Engineer: The most distinctive feature of this site is a tyrosine on a target helix, its ring crowded by several binder side chains. The target is the UspA domain-containing protein from Sulfobacillus thermosulfidooxidans, and the binder is a 92-residue minibinder. Here are the sequences.
Target: MERLVVAVNGSNASIQAVETACQIVEREGDVICVDVEDIAEFYRDYALNAYGGALVLEPDNYHREWEQEAEQIHERIQKIAQKHHRTLRWIVVPLEPGEGSVAEAINELALKEKADGIVVGRHRGTAFMEGLLGSVPRWLVTHSVLPVIVVPPPSNSSR
Starting binder: EKSLLDLFLDKVEGLLHKHLKKYFSGVDFEKIRKALKKVAEKMSEKIEKKGGKFDKEDRKELKKLIKKESPDLTDKQTTFLTNFLVVAFEMQ

This is the structural model for those sequences.
Amino acid sequence: MERLVVAVNGSNASIQAVETACQIVEREGDVICVDVEDIAEFYRDYALNAYGGALVLEPDNYHREWEQEAEQIHERIQKIAQKHHRTLRWIVVPLEPGEGSVAEAINELALKEKADGIVVGRHRGTAFMEGLLGSVPRWLVTHSVLPVIVVPPPSNSSR
Amino acid sequence: EKSLLDLFLDKVEGLLHKHLKKYFSGVDFEKIRKALKKVAEKMSEKIEKKGGKFDKEDRKELKKLIKKESPDLTDKQTTFLTNFLVVAFEMQ
Repeated sequence: MERLVVAVNGSNASIQAVETACQIVEREGDVICVDVEDIAEFYRDYALNAYGGALVLEPDNYHREWEQEAEQIHERIQKIAQKHHRTLRWIVVPLEPGEGSVAEAINELALKEKADGIVVGRHRGTAFMEGLLGSVPRWLVTHSVLPVIVVPPPSNSSR
Repeated sequence: EKSLLDLFLDKVEGLLHKHLKKYFSGVDFEKIRKALKKVAEKMSEKIEKKGGKFDKEDRKELKKLIKKESPDLTDKQTTFLTNFLVVAFEMQ
């Protein structure tokens, strides 16, 4: 595979997905990491809690905290790319309410970038839930026309 | 009894008064509430037929309606209100 899109969100599973992509992509291939800011989650939390008055975070502050966390993730994945002697692109996709799901945004970017496949981490589950992929991998496996590679979390991960 | 949208708009107004004063400085909140109710009423039938789900074109229409009813708002303020209304419809 010459170009892989990797979904990242800071979980250990998503970091392992970056490791896997760097290992399996062709020697001169591209790894594109996509980090989706799901802005609807902020507004749902604000609205559902009715505690919007109790929450100190304004939209700009929420975005700034998200950016700080995303930058830490970016630094981690850059070290992984360096370890594997890979060129890595990092793309942030802000996803506004009403613009579709996180999975759809990842798939749309992968198609736009002409990726050969999508790499995504899955949740660590209990024995009953070990067959559950989470909403993003499940949607991608079901709906994407691209090959989807689902990567388990590392052993002893809390995530 | 108030609808879930009316209750949500009550909360939006409270948030704007209490915690987002700087973000909405110089804005008449009664005028905003009236504008949001009018916009929500215009969108309600279409979005309810779709099970409360917005697509990209519905979001664009909603944002245009908010700008039409409240032209004095900044783009940030308009985006904030658009996002709240989209979530309000989807939560119903």

Analyst: That tyrosine is the target's Y43. The binder's F80, N83, F84 and V87, all on helix 5, pack against it in the starting model. Nearby, the target's E96, E99 and E108 give the site an acidic edge, which the binder's K56 and R59 meet from helix 4. Everything here about structure or binding is computed; none of it has been observed in an experiment.

Engineer: Round one joins F54D and R59N. The binder's F54, in a loop, only grazes the target's G98. R59 packs on E96 and E99, forms salt bridges with both and hydrogen-bonds to P97's backbone. Should this variant bind worse than the running best?

Analyst: Yes, far worse by prediction, so the start remains the running best. The model finds no reliable placement for the variant, so there are no new contacts to read. Asparagine is neutral and can't replace arginine's salt bridges, while D54 adds negative charge near an acidic edge. Either change could contribute.

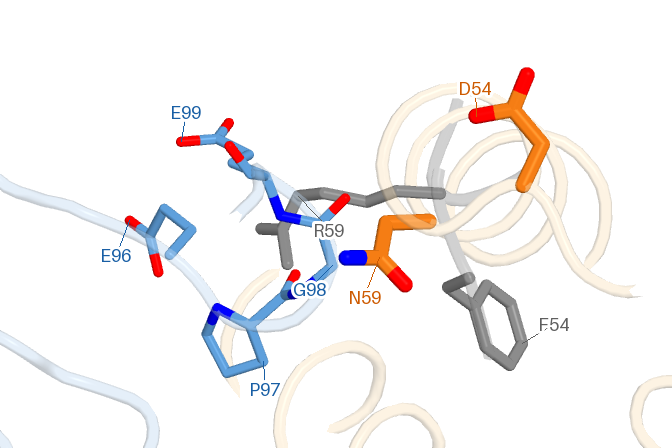
The binder changes R59N and F54D, laid onto the earlier design's pose, with the old side chains gray, the new ones orange and the target's E96, P97, G98 and E99 blue. Throughout, dashed lines are the polar contacts of just the one model drawn; a bond that most other predictions lack is treated as absent in the text.

Engineer: Next, K76I with N83L, both on helix 5. K76 forms a salt bridge with the target's D60. N83 packs on Y43 and P97 and hydrogen-bonds to E96. Is the pair predicted to bind better?

Analyst: No, far worse, and the start is kept. Again the model can't settle the complex. Both new side chains are nonpolar, so neither can replace the polar contact it removes, a plausible reason for the loss.

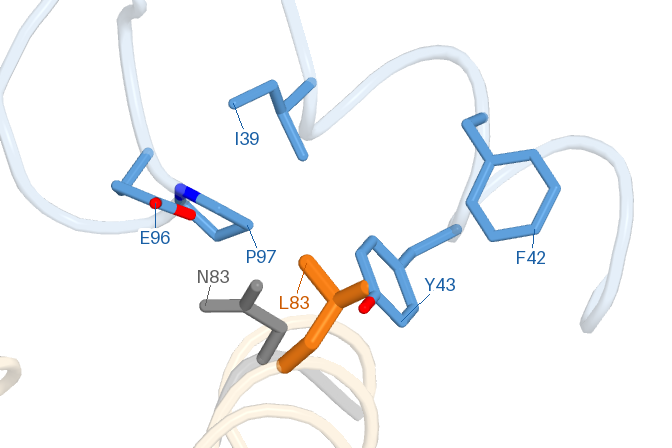
The binder change N83L, laid onto the earlier design's pose, near the target's I39, F42, Y43, E96 and P97.

Engineer: Now H19Q and N83G. H19, on helix 2, lies at the fringe of the target's G53, A54 and E58. N83 has the contacts we just described. Does this pair give better predicted affinity than the running best has?

Analyst: No, much poorer affinity, and the running best is unchanged. No dependable pose emerges. Glycine has no side chain with which to reach E96, which may matter more than the change at the fringe, but the round doesn't separate them.

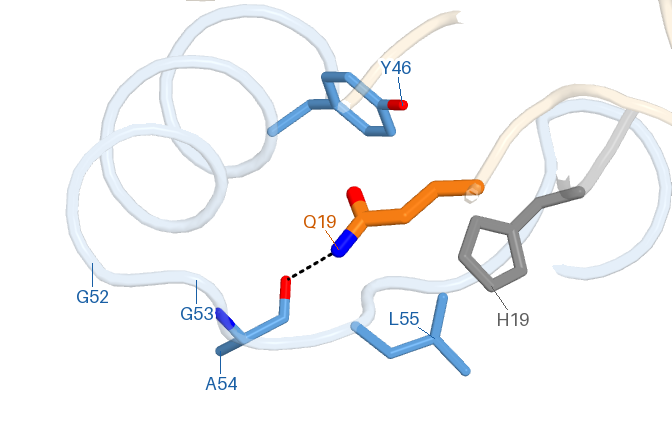
The binder change H19Q near the target's Y46, G52, G53, A54 and L55.

Engineer: What about D55S with N83S? D55 is a loop residue just reaching G98, and N83 still bridges Y43, P97 and E96. Should the variant bind worse?

Analyst: Yes, worse by prediction, though not drastically, so we stay with the start. S83 keeps the packing on Y43 and P97 and the hydrogen bond to E96. S55 still just reaches G98, and F80 gains packing on the target's F42. These contacts don't explain the drop.

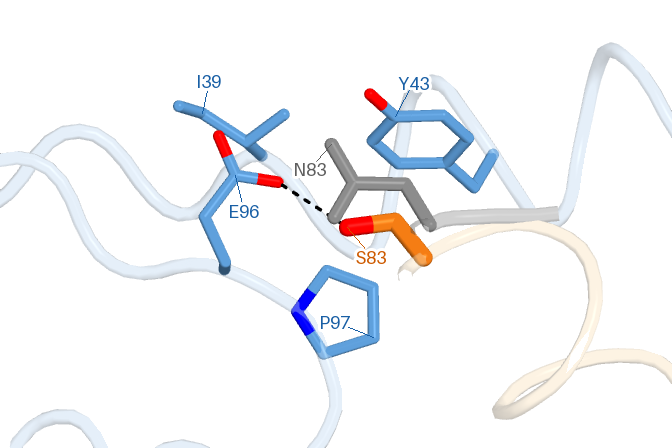
The binder change N83S near the target's I39, Y43, E96 and P97.

Engineer: Then F84L and V86I on helix 5. F84 packs on Y43, and V86 packs on P97. Does the binder bind better with both, as modelled?

Analyst: No, about the same, so the start is still the one to build on. L84 touches Y43 and Y46, I86 touches P97 and G98, and F80 adds Y46. All these side chains are nonpolar, so the surface keeps its character, which may be why little changes.

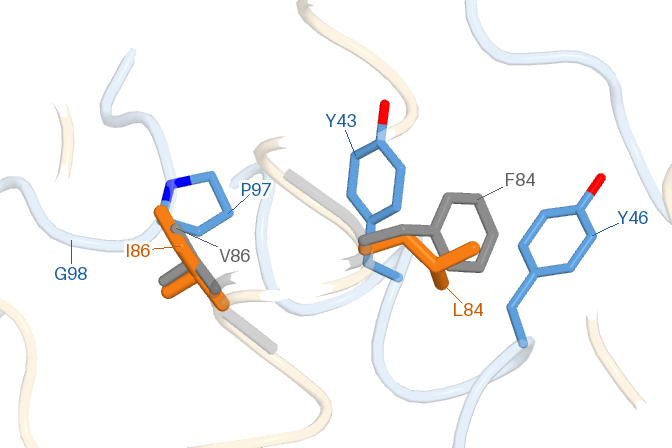
The binder changes F84L and V86I near the target's Y43, Y46, P97 and G98.

Engineer: L16T and K56R come next. L16, in a loop, has no steady target contact. K56 packs on E99, forms a salt bridge with E108 and shares a backbone-to-backbone hydrogen bond with G98. Is the predicted affinity better?

Analyst: Yes, better, and both changes are carried forward. R56 keeps all of K56's contacts, and its side chain adds a hydrogen bond to E99's backbone. L7 also gains packing on the target's Y51, while T16 still touches nothing steadily. Arginine keeps the positive charge and offers more hydrogen-bonding groups, a likely advantage here, though L16T isn't tested separately.

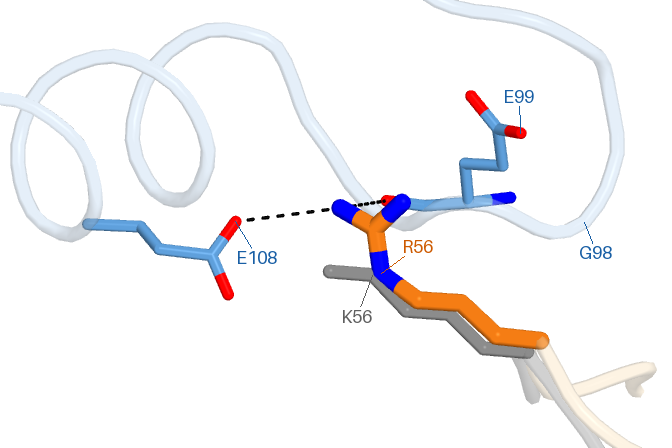
The binder change K56R near the target's G98, E99 and E108.

Engineer: On that new running best, V87D and E90I. V87 packs on Y43, R44 and P97, while E90 is only marginally near G98. Should this bind worse?

Analyst: Yes, far worse by prediction, and neither change is kept. The model gives no trustworthy pose. Aspartate puts a charge where a nonpolar side chain met Y43 and P97, which probably hurts, but E90I could share the blame.

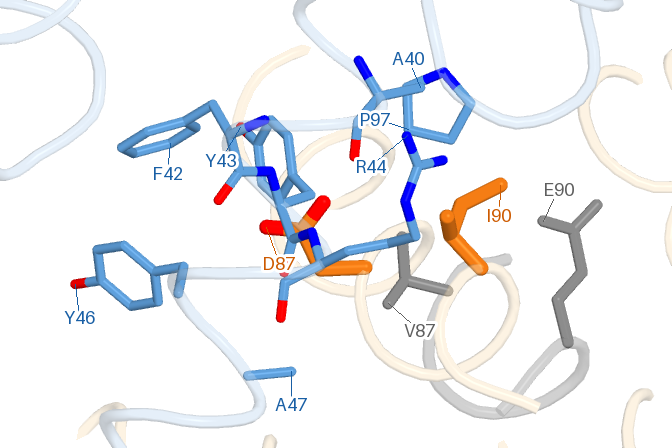
The binder changes V87D and E90I, laid onto the earlier design's pose, near the target's A40, F42, Y43, R44, Y46, A47 and P97.

Engineer: R56L and F80K next. R56 has the E99, E108 and G98 contacts you just listed, and F80 packs on Y43, Y46 and P59. Is the double change predicted to bind better?

Analyst: No, far worse, so the running best stands. No confident placement results. Leucine gives up the positive charge facing E108, and lysine replaces an aromatic ring with a charged chain among tyrosines. Both losses are plausible causes.

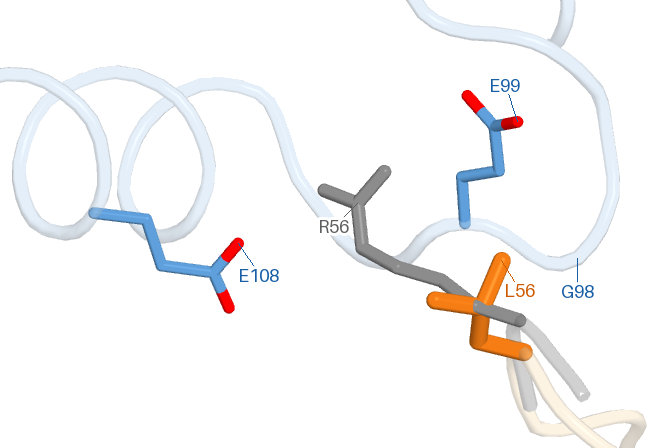
The binder change R56L near the target's G98, E99 and E108.

Engineer: Now H19W with N83D. H19 lies at the margin of E58, and N83 has its usual contacts with Y43, P97 and E96. Does this improve the computed affinity?

Analyst: No, it is much poorer, and we keep the running best. The pose is unreliable once more. D83 would bring a negative charge towards E96, also negative, so repulsion is a reasonable suspicion. The bulky W19 can't be ruled out.

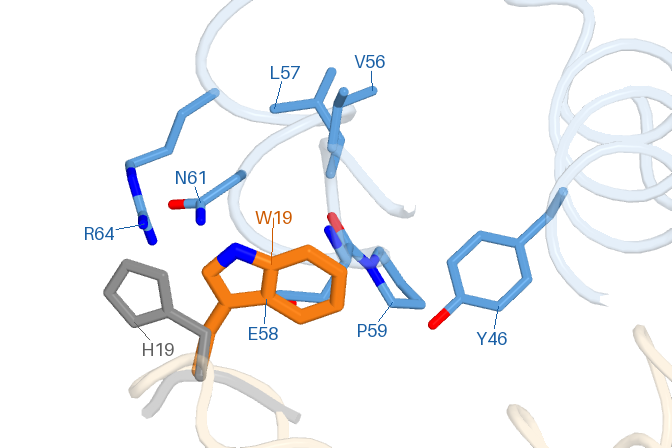
The binder change H19W, laid onto the earlier design's pose, near the target's Y46, V56, L57, E58, P59, N61 and R64.

Engineer: F8I and N83L are next. F8, on helix 1, packs on Y46. N83L returns with a new partner. Should the variant bind worse?

Analyst: Yes, far worse by prediction, and the running best is unaltered. The model again fails to place it convincingly. As before, leucine can't make asparagine's hydrogen bond to E96, and F8I also removes an aromatic ring beside Y46.

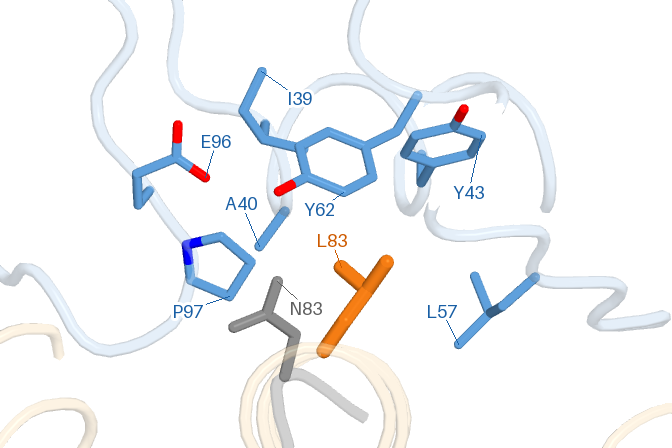
The binder change N83L near the target's I39, A40, Y43, L57, Y62, E96 and P97.

Engineer: Let's take F54Y and F80S. F54 merely skims G98, and F80 packs on Y43, Y46 and P59. Does the binder do better with these in the model?

Analyst: No, far worse, so neither goes forward. Y54 still only skims G98. S80 hydrogen-bonds to Y43 but no longer packs on Y46 or P59. Serine is too small and polar to replace the phenyl ring's nonpolar surface, the likelier source of the loss.

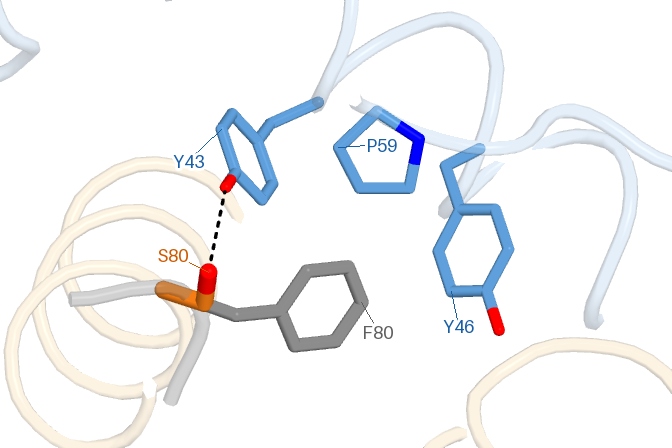
The binder change F80S near the target's Y43, Y46 and P59.

Engineer: L15F and Y23D now. L15, in a loop, makes no steady contact in the running best. Y23, on helix 2, packs on E58, P59 and D60 and hydrogen-bonds to D60. Is better affinity expected?

Analyst: No, much poorer, and the running best holds. F15 reaches Y46, and F84 gains Y46 too. But D23 sits near E58 with the same negative charge, a likely penalty. L7 loses Y51, and R56 loses its backbone bond with G98.

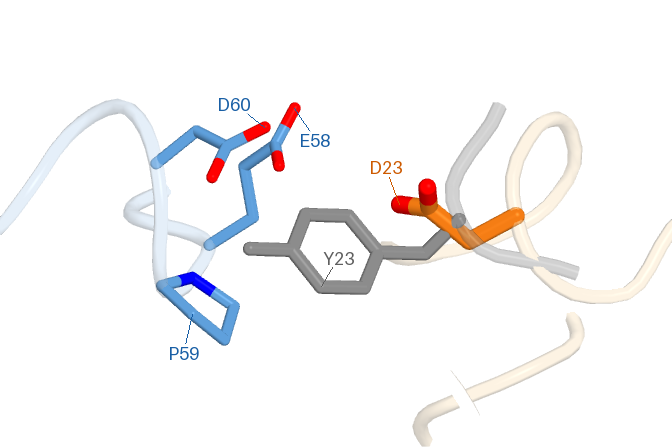
The binder change Y23D near the target's E58, P59 and D60.

Engineer: Next, D55E with R56M. D55 is just within reach of G98, and R56 holds E99, E108 and G98. Should this pair bind worse?

Analyst: Yes, worse by prediction, so both are dropped. M56 keeps only its packing on E99, and E55 has no steady contact. F84 gains Y46, and E90's side chain hydrogen-bonds to G98's backbone, while L7 loses Y51 and M91 loses A47. Methionine is uncharged and can't form the salt bridge to E108, a probable cost.

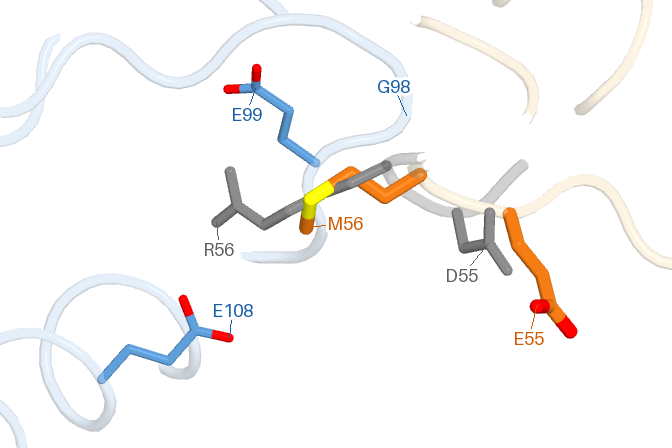
The binder changes R56M and D55E near the target's G98, E99 and E108.

Engineer: Then L15Q and V86I. L15 has no steady contact, and V86 packs on P97. Does the binder bind better with them, by prediction?

Analyst: Yes, far better, and this becomes the running best. I86 packs on P97 and G98, H17 gains V56, and F84 gains Y46. R59 loses its salt bridge with E99 but keeps the one with E96. Isoleucine's larger nonpolar side chain may help, yet V86I made little difference alongside F84L. Q15 touches nothing steadily, so the size of the gain isn't explained.

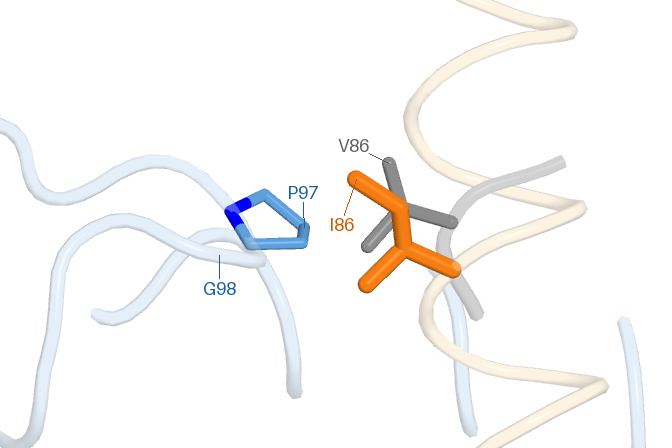
The binder change V86I near the target's P97 and G98.

Engineer: From there, L20N and M91L. L20, on helix 2, packs on Y46 and E58. M91, on helix 5, packs on R44, A47 and L48. Is the computed affinity better?

Analyst: No, poorer, so the running best stays. N20 packs on L57 and hydrogen-bonds to its backbone, but leaves Y46. L91 keeps only L48. F80 gains L57, while L4 loses Y51 and H17 loses V56. Swapping a nonpolar side chain for a polar one beside Y46 may cost more than the new hydrogen bond returns.

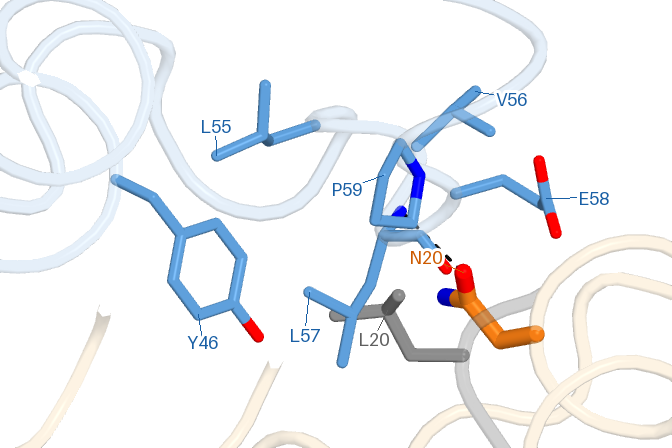
The binder change L20N near the target's Y46, L55, V56, L57, E58 and P59.

Engineer: And L20N with T74N? L20 packs on Y46 and E58 as before, and T74, in a loop, has no steady contact. Should it bind worse?

Analyst: Yes, worse by prediction, and the running best is retained. N20 again hydrogen-bonds to L57's backbone and packs on E58, but not Y46. V12 gains Y46, while F84 loses it and H17 loses V56. N74 makes no steady contact, so suspicion falls on L20N, as it did beside M91L.

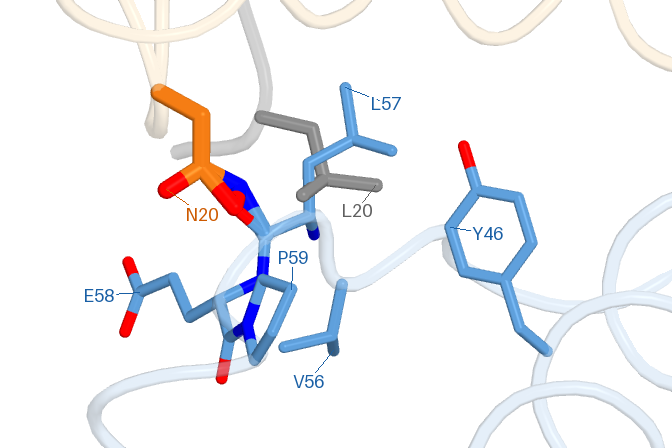
The binder change L20N near the target's Y46, V56, L57, E58 and P59.

Engineer: So which design is best overall?

Analyst: The one carrying L16T, K56R, L15Q and V86I, predicted to bind far better than the start.
Final binder: EKSLLDLFLDKVEGQTHKHLKKYFSGVDFEKIRKALKKVAEKMSEKIEKKGGKFDREDRKELKKLIKKESPDLTDKQTTFLTNFLIVAFEMQ

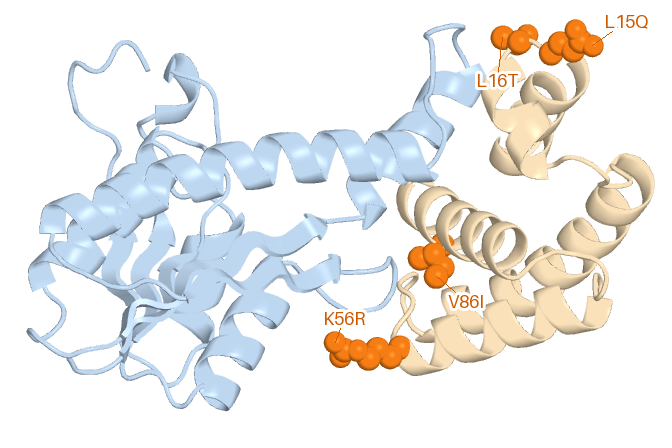
The whole final complex, with the target pale blue, the binder pale orange and the side chains that differ from the start as orange spheres.

Engineer: What does this target want from a binder?

Analyst: The predictions favor a nonpolar face against Y43, Y46 and P97, with positive charge at the acidic edge. At 80, keep the aromatic ring; lysine and serine both came in far-worse pairs. At 87, keep a nonpolar side chain rather than aspartate. At 84, phenylalanine and leucine look interchangeable. Isoleucine suits 86, though its own share of the gain is unsettled. At 20, leucine looks preferable to asparagine.

At 56, arginine is favored over lysine, and leucine or methionine is best avoided. R59 and K76 also appear worth keeping for their salt bridges with E96 and D60. At 83, keep asparagine: leucine, glycine, aspartate and serine all came in losing pairs, although serine kept the contacts. Avoid new negative charge near E58 or E96. Most changes were tested in pairs, so these remain leanings, not isolated effects.